# Fitting a minibinder to a bacterial methyltransferase

The surface this binder covers centres on a target helix lined with aromatic and aliphatic side chains, flanked by a second helix on one side and several strands on the other. The target is a bacterial methyltransferase family protein, and the minibinder has 73 residues in three helices. All structures and outcomes here are computed, and none comes from an experiment.

Target sequence: MADCAAGLGWLSFAYLLYGGKQAILIEPDRQRIIAAKEIAGILGLYDRCCFENALLENVRLLDNSVDVFCSIETLEHVGGHNVCACIENIARVARQMVLLTTPNKLFPVIAHDTRLPFAHWLPSRLLQHYAKAFGRLDKEQGNYFLAPWHLGPLRRKFHSNASYQTFSSIDEFDGFYPHYLPYGRDTPGRYRTMPSGAKRVFVKWAGKFLGSNAYMISPNLSTVWTTTTRPAESSGSQLGSVWH

Starting binder: MKEELKELKELFKEQIKSLNKDQFKRLLKIVEKFNEDFSDDDDDDDDIDFFLSLVLFSFELAVIVKEKYKKRK

Modelled complex:
Amino acid sequence: MADCAAGLGWLSFAYLLYGGKQAILIEPDRQRIIAAKEIAGILGLYDRCCFENALLENVRLLDNSVDVFCSIETLEHVGGHNVCACIENIARVARQMVLLTTPNKLFPVIAHDTRLPFAHWLPSRLLQHYAKAFGRLDKEQGNYFLAPWHLGPLRRKFHSNASYQTFSSIDEFDGFYPHYLPYGRDTPGRYRTMPSGAKRVFVKWAGKFLGSNAYMISPNLSTVWTTTTRPAESSGSQLGSVWH
Amino acid sequence: MKEELKELKELFKEQIKSLNKDQFKRLLKIVEKFNEDFSDDDDDDDDIDFFLSLVLFSFELAVIVKEKYKKRK
């Protein structure tokens, strides 16, 4: 598994503890990668980790060299001019599966930003004026939020799986939403305000009309992508050992 | 999902229990250092809640990756 913007490496370590064989931690911040190496050593996982001190657009991993690629809350930080290159690198390196989450530009409010209605739809100069007027300058300013069509390049190699997808009812939304960060409410790490009644009604109608495509208008683009082809396993190739 | 998460949480607890006192202190020091980088909020409870939810989210994702990959076999 490759873990893009791995931070301290918690996703990679959880994966390894849950029976993963190997993880590649991709982290551009040198201090975070040093910390991740130390945590991996403390947890006895270091020998199953590879560390890449790189930006996502500059990843040097070979084509199809990684069975699963994870990009968790990363693409909004790479800069709008880099989004396409980053997604193409993910699609290039990943052989079988991509797990990708990022805030949805089409959703009216983004919790990772100012939390002001429609703020992320404004030009940058108007955004700063609007946020200043309400005293809500967020630390994550300068993000470029993705729309569902930015994920289009993944469709050349993968098809979307619906494992996080559908809010076909308000009850499904409430049951799913508490377990999906950053919008969870009933876990130890409750993040944001609960969705309003208007958001719930919108999600319900979207689920009714879009079915398994309802993720495209959800607060987050929470997607699982798989190839149609099964992986080559143990046919004299070393690649099979990555997925034990 | 609840059973798989419970299993992963138990595996993590066992890993933490295997640490000696110095290893555990070092781990906590690293965690505290990087939590302070995210602590713009009003109190320490919010910072702890943020860290725990990040770890729990990572556990949920790890389960999803493993279970989805297992089904492809």
């Amino acid at each position: 598994m490759a873990d893009c913007a791995a931070g301290l490496g918690w996703l990679s370590f959880a994966y390894l503890l849950y029976g993963g064989k190997q993880a590649i931690l991709i982290e551009p911040d040198r201090q975070r990668i040093i910390a991740a190496k130390e945590i991996a050593g403390i947890l006895g996982l270091y020998d199953r980790c590879c560390f890449e001190n790189a930006l996502l657009e500059n990843v040097r991993l070979l084509d199809n060299s990684v069975d699963v690629f994870c990009s968790i809350e990363t693409l909004e930080h790479v800069g709008g001019h880099n989004v396409c290159a980053c997604i193409e690198n993910i699609a290039r390196v990943a052989r079988q599966m991509v797990l990708l989450t990022t805030p949805n530009k089409l959703f009216p409010v983004i919790a990772h930003d100012t939390r002001l209605p429609f703020a992320h739809w404004l030009p940058s100069r108007l955004l700063q004026h609007y946020a200043k007027a309400f005293g809500r300058l967020d630390k994550e300013q300068g993000n470029y939020f993705l729309a569902p069509w930015h994920l289009g390049p993944l469709r050349r190699k993968f098809h979307s799986n619906a494992s996080y997808q559908t809010f076909s009812s308000i009850d499904e939304f409430d049951g799913f939403y508490p377990h999906y960060l950053p919008y969870g409410r009933d876990t130890p790490g409750r993040y944001r305000t609960m969705p309003s009644g208007a958001k719930r009604v919108f999600v319900k109608w979207a689920g009714k009309f879009l079915g398994s495509n309802a993720y495209m208008i959800s607060p987050n683009l929470s997607t699982v992508w798989t190839t149609t082809t099964r992986p080559a396993e143990s046919s004299g190739s070393q690649l099979g050992s990555v997925w034990h | 999902m609840k059973e798989e998460l419970k299993e992963l949480k138990e595996l993590f607890k066992e890993q933490i229990k295997s640490l000696n006192k110095d290893q555990f202190k070092r781990l906590l020091k690293i965690v505290e250092k990087f939590n302070e980088d995210f602590s713009d909020d009003d109190d320490d409870d919010d910072d702890i809640d943020f860290f725990l939810s990040l770890v729990l989210f990572s556990f949920e994702l790890a389960v999803i990756v493993k279970e989805k990959y297992k089904k492809r076999k």

Each variant makes substitutions in the parent, the best binder so far, and is compared with it.

## The central target helix

What happens when L56F and A62F add two rings to helix 3?

Result: The variant is a much poorer predicted binder. Binder Ala62 sits against target Ala14 and Tyr15, whereas Phe62 meets target Met1 and Leu11 in a shifted pose. Position 56 makes no steady contact either way, so crowding at 62 is the likelier cause.

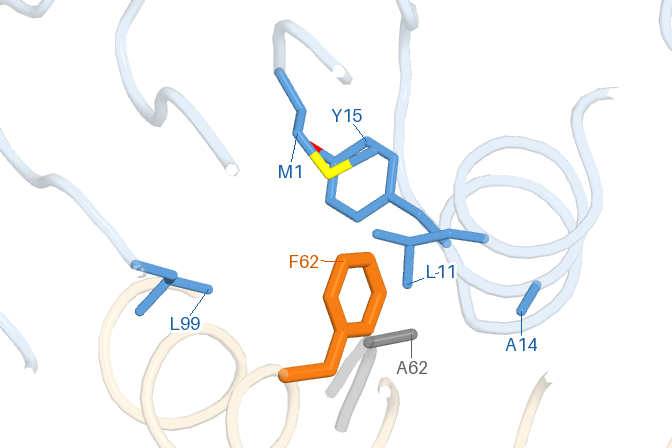
A62F near target Met1, Leu11, Ala14 and Tyr15, with the old side chain gray, the new one orange and target residues blue. Here and below, any dashes link polar atoms that lie close in one sampled model; the text follows the consensus of the predictions, so the two can differ.

How do L8H in helix 1 and D40V in a loop fare?

Result: Predicted affinity decreases sharply, and no reliable pose emerges. Binder Leu8 covers target Ala14, Leu17 and Tyr18, a greasy patch that may not suit polar histidine. Valine also cannot keep the salt bridge from binder Asp40 to target Lys139.

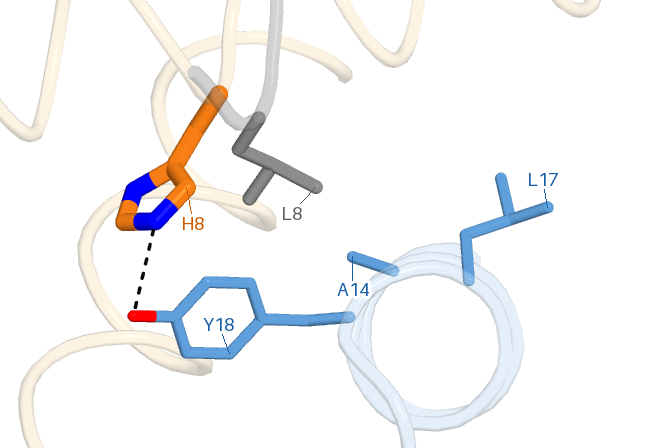
L8H beside target Ala14, Leu17 and Tyr18.

What follows from F12D and Q15M, both in helix 1?

Result: The modelled interface deteriorates greatly. Binder Phe12 rests on target Trp10 and Leu17, but charged Asp12 finds no steady partner. Binder Met15 still touches target Leu17 and Leu43, yet loses glutamine's hydrogen bond to the Leu43 backbone. Either loss could matter.

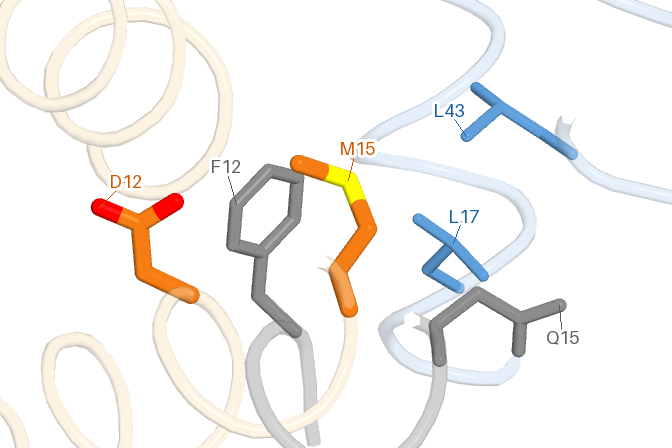
Q15M and F12D near target Leu17 and Leu43, with the old binder laid onto the new pose.

What do L54M and A62G do to helix 3?

Result: They are predicted to weaken binding. Binder position 54 has no steady contact before or after. Gly62 leaves target Ala14 and Tyr15 and only grazes Val224 as the pose moves. Alanine may be the size that fits, and it also favors a helix more than glycine does.

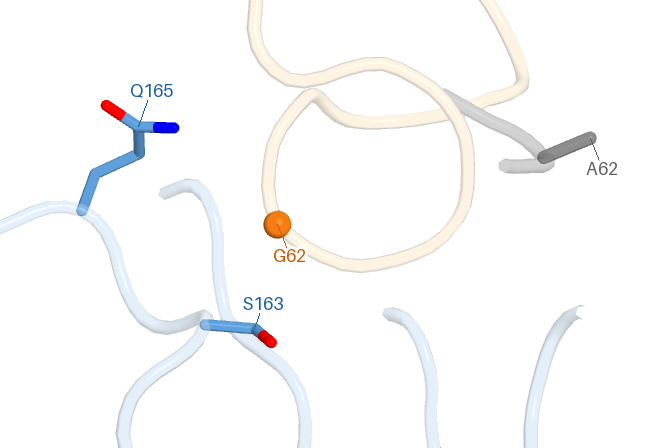
A62G with target Ser163 and Gln165, the old binder laid onto the new pose.

## The flanking helix and the strands

What comes of combining I30K, L52F and L54M?

Result: This set is predicted to be severely damaging, leaving the binder's placement uncertain. In helix 2, binder Ile30 lies against target Glu38 and Ile39. Lysine might pair with the glutamate but gives up branched, nonpolar packing. Binder Leu52 and Leu54 have no steady target contacts, so their replacements could act through the fold.

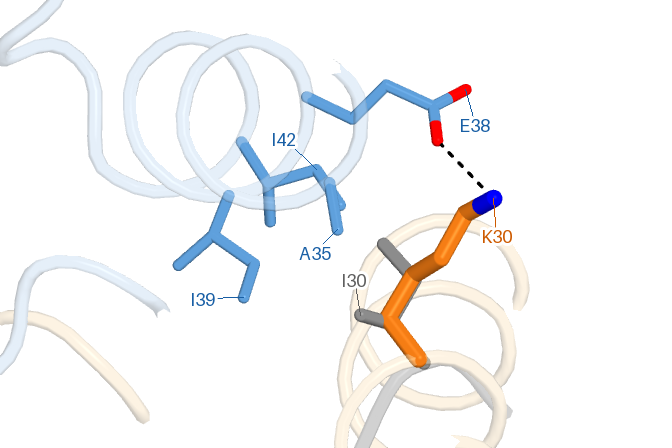
I30K near target Ala35, Glu38, Ile39 and Ile42.

How does the binder respond to L8F, L52I and F57E?

Result: They are predicted to be tolerated, with no clear gain, and the parent stays. Although the pose shifts, binder Phe8 still covers target Ala14 and Leu17, suggesting that another hydrophobic residue can serve here. Binder Glu57 gives up phenylalanine's contact with target Ile72 and just brushes His179, while position 52 still has no steady contact.

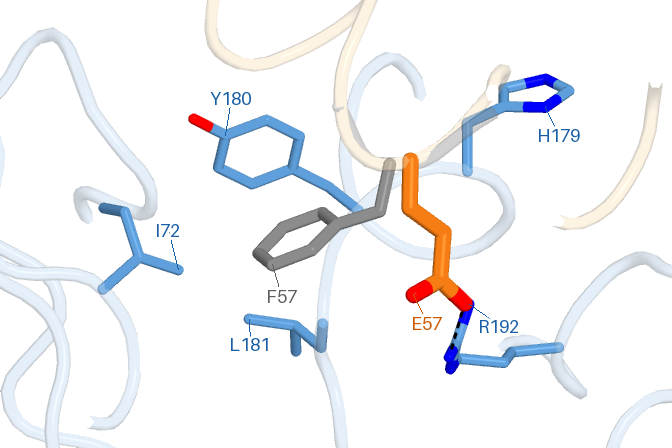
F57E among target Ile72, His179, Tyr180 and Arg192.

What about F57Y and Y69M, both in helix 3?

Result: Predicted affinity increases, and this variant becomes the parent. Binder Tyr69 touches only target Gln96, while Met69 also reaches Val68 and Met97. Binder Tyr57 merely skims target Ile72, Thr101 and Tyr180, and the Asp40 salt bridge to target Lys139 disappears. Flexible methionine settling against the strands is a plausible explanation, though neither substitution is tested alone.

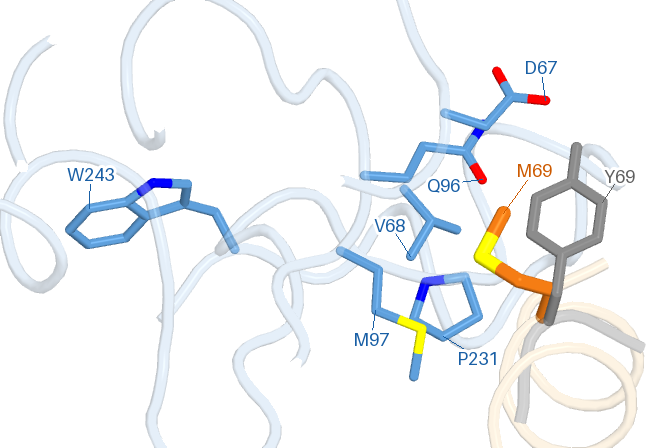
Y69M beside target Asp67, Val68, Gln96 and Met97.

## The faces of binder helices 1 and 3

What does L8H do alongside L56N?

Result: The pair is predicted to weaken binding greatly. Binder His8 keeps target Tyr18 but lets go of Ala14 and Leu17, and binder Glu67 loses its hydrogen bond to that tyrosine. Binder Asn56 barely reaches target His179, where leucine has no steady contact. The uncovered hydrophobic patch is the more evident suspect.

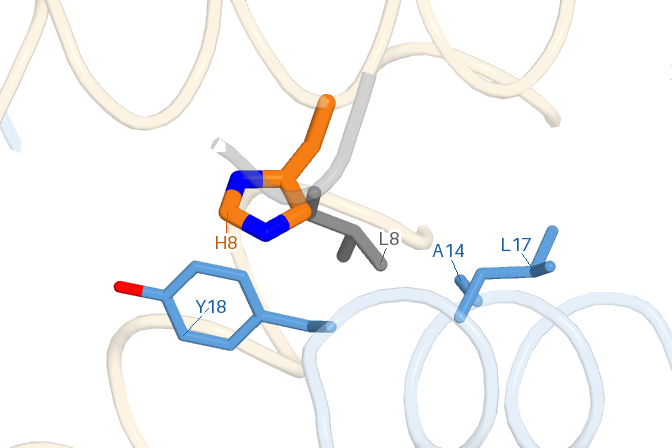
L8H with target Ala14, Leu17 and Tyr18.

How do F59W and L61H affect helix 3?

Result: The modelled interface deteriorates. The pose moves, and the bulkier binder Trp59 hardly touches target Ala14, on which phenylalanine rests. Binder His61 keeps leucine's partners, target Ile72 and Leu99, but a polar ring probably suits these aliphatic neighbours less well.

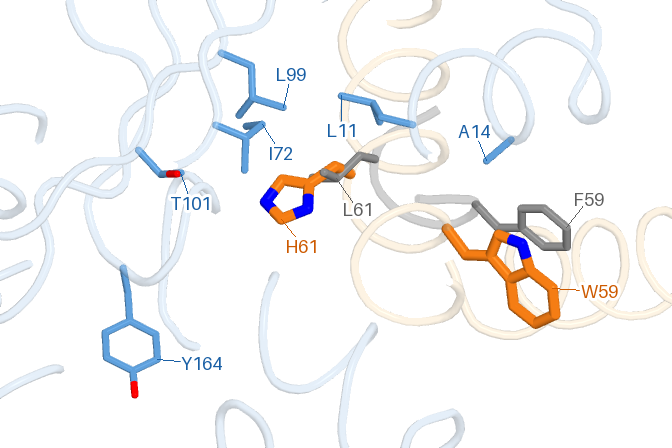
L61H and F59W near target Leu11, Ala14, Ile72 and Leu99.

What happens with L8H, F50A and V55A together?

Result: Predicted affinity decreases steeply, with no dependable docked arrangement. Besides losing Leu8, the binder shortens Val55, which lies against target Trp10. Binder Phe50 has no steady target contact in this parent, but removing its ring could loosen the fold.

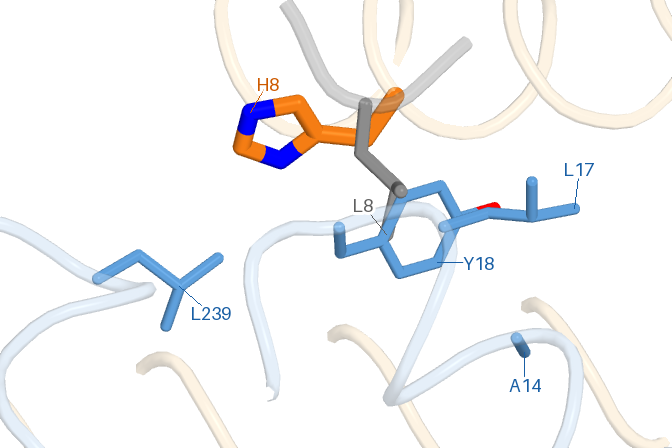
L8H near target Ala14, Leu17, Tyr18 and Leu239.

Where do L5H, L52Q and E60D lead?

Result: This is a poorer predicted binder, and its pose shifts. In the parent, binder Glu60 touches target Phe176, hydrogen-bonds to Tyr180 and forms a salt bridge with Arg192. Asp60, one carbon shorter, meets only target His179, suggesting that charge without reach is insufficient. Binder positions 5 and 52 make no steady contacts, though polar residues there might unsettle the fold.

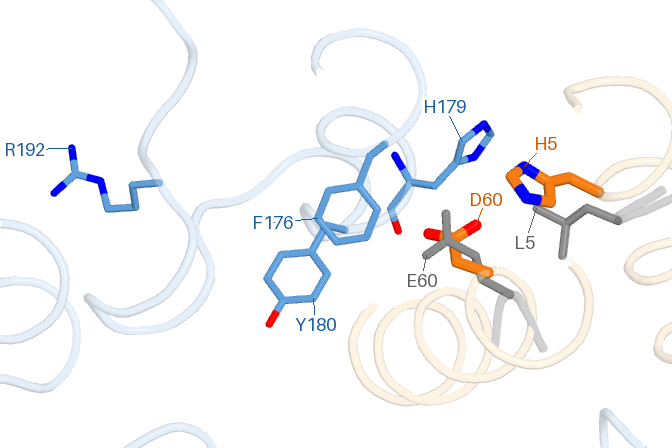
E60D and L5H, with target Phe176, His179, Tyr180 and Arg192.

## Around the rim of the interface

What is the effect of E7D and I30M?

Result: They are predicted to be damaging. Binder Asp7 loses the contact that the longer glutamate makes with target Tyr18. Binder Met30 keeps target Glu38 and Ile39 in a shifted pose, so lost reach at 7 or altered shape at 30 could be responsible.

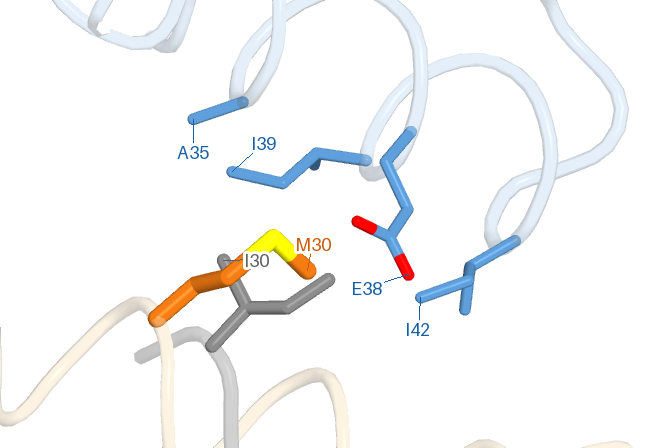
I30M beside target Ala35, Glu38, Ile39 and Ile42.

How do F12Y and K66V play out?

Result: Predicted affinity decreases. Binder Tyr12 holds target Leu17 but loses Trp10. Binder Lys66 stretches past target Tyr15 and Tyr18 to Gly19 and Gly20, hydrogen-bonding to the Gly19 backbone. Valine keeps the tyrosines but has neither the length nor the amino group for that bond.

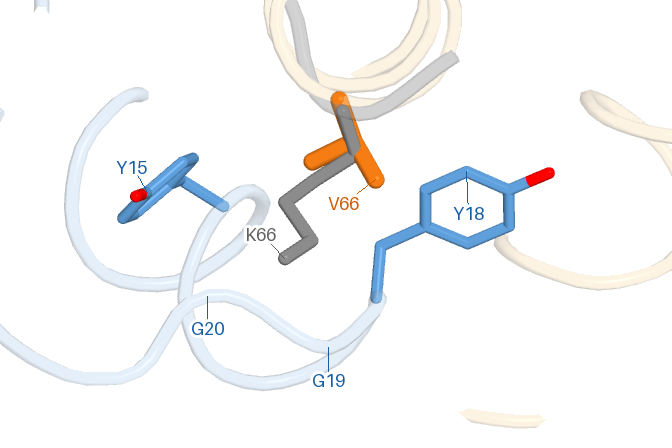
K66V with target Tyr15, Tyr18, Gly19 and Gly20.

What do L27M in helix 2, and K68N and R72L near the binder's tip, bring?

Result: The modelled interface improves, and all three pass into the new parent. Binder Met27 keeps target Ile39 and exchanges Ile42 for Trp10 and Leu43. Binder Asn68 retains lysine's partners, target Met97 and Val224. Binder Leu72 trades arginine's hydrogen bonds to target Thr226 and Thr227 for packing against Gln96 and Thr226. Uncharged side chains may sit more easily on this partly hydrophobic edge.

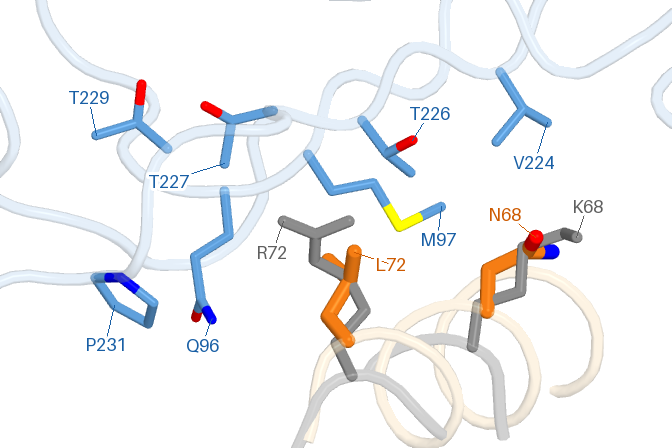
R72L and K68N near target Gln96, Met97, Val224, Thr226 and Thr227.

What changes with L11I, Q23D and L56N?

Result: Predicted binding is essentially unchanged, so the parent is kept. Binder Ile11 leans more firmly on target Leu17, and position 23 still only grazes target Ile42. Binder Asn56 loses the contact leucine now makes with target Tyr191. That L56N is tolerated here points toward L8H as the problem in their earlier pairing.

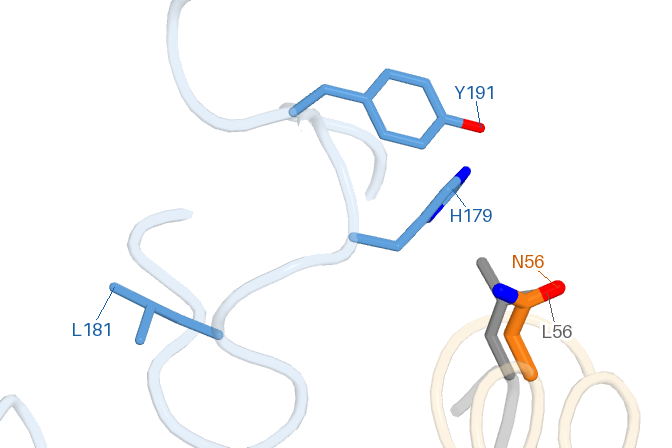
L56N near target His179, Leu181 and Tyr191.

What if M27L restores leucine while S53D adds a charge?

Result: Predicted affinity holds about level, and neither substitution is carried forward. Binder Leu27 keeps only target Ile39, and position 53 has no steady contact either way. Unless Asp53 compensates, methionine's extra contacts add little, suggesting that the earlier gain comes from binder positions 68 or 72.

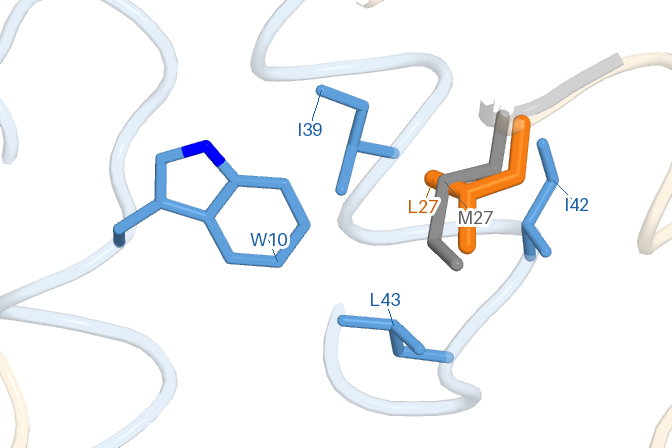
M27L among target Trp10, Ile39, Ile42 and Leu43.

How does L8H fare with Q15Y?

Result: The variant is a far poorer predicted binder. Binder His8 gains a hydrogen bond to target Tyr18 but loses Leu17. Binder Tyr15 preserves the bond to the target Leu43 backbone without packing against that residue, and binder Phe12 slips off target Trp10. The new hydrogen bond apparently cannot repay the lost packing.

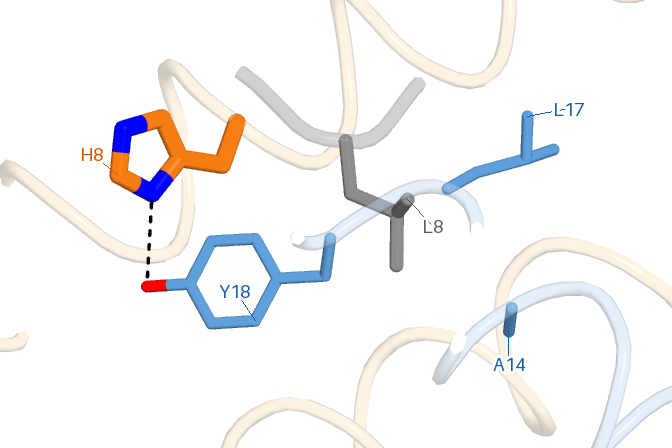
L8H next to target Ala14, Leu17 and Tyr18.

What do L5G and R26K do?

Result: They are predicted to weaken binding substantially. Binder Lys26 keeps arginine's salt bridge to target Glu38 and its contact with Ile42, though it no longer packs against Glu38. Position 5 has no steady target contact, so these local changes explain little. Glycine may destabilize helix 1, since the pose shifts and binder Leu8 leaves target Leu17.

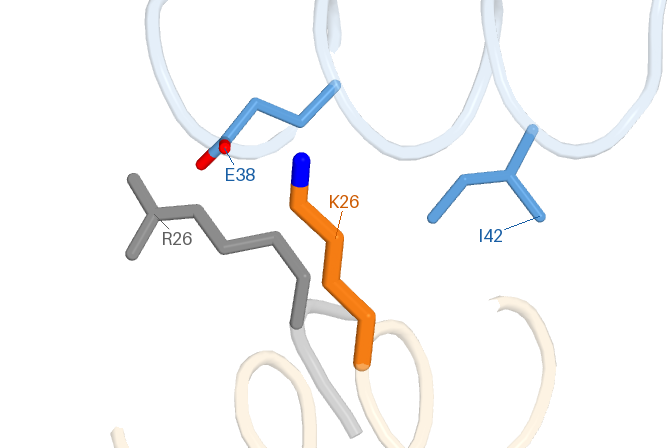
R26K beside target Glu38 and Ile42.

## What this target asks of a binder

The best design carries L27M, F57Y, K68N, Y69M and R72L. It is a far better predicted binder than the start, with a confidently modelled interface.

Final binder: MKEELKELKELFKEQIKSLNKDQFKRMLKIVEKFNEDFSDDDDDDDDIDFFLSLVLYSFELAVIVKENMKKLK

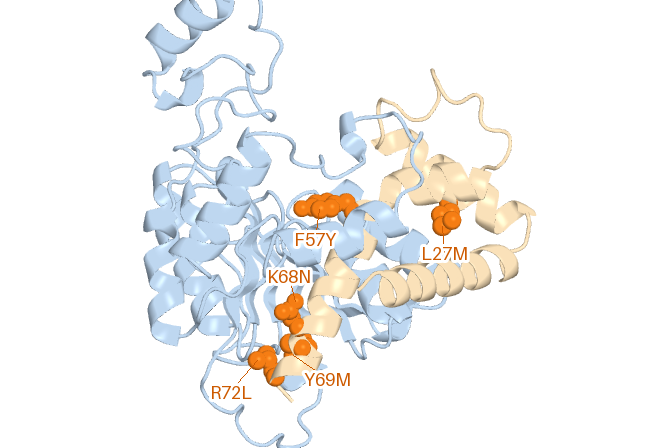
The final complex, with the target pale blue, the binder pale orange and side chains that differ from the start as orange spheres.

Because substitutions come in groups, each preference is an inference. The predictions favor hydrophobic cover for target Trp10, Ala14, Leu17 and Tyr18: leucine or phenylalanine at binder position 8, phenylalanine at 12 and 59, valine at 55 and a small alanine at 62. Binder Ile30 suits the flanking helix, and Leu61 suits target Ile72 and Leu99. At the strand edge around target Gln96 and Met97, they favor the uncharged combination of binder Asn68, Met69 and Leu72.

Long polar side chains appear useful at the rim: binder Gln15 and Lys66 for target backbone hydrogen bonds, Arg26 for target Glu38, and Glu7 for target Tyr18. Binder Glu60 may help too, though it has no steady contact in the final model. Positions 27, 53 and 57 seem more permissive.

The predictions argue against histidine at binder position 8, which accompanies a large loss whenever it appears. They also disfavor a ring or glycine at 62, polar groups in the hydrophobic contacts at 12 and 61, shortened rim side chains, and glycine or histidine in place of Leu5.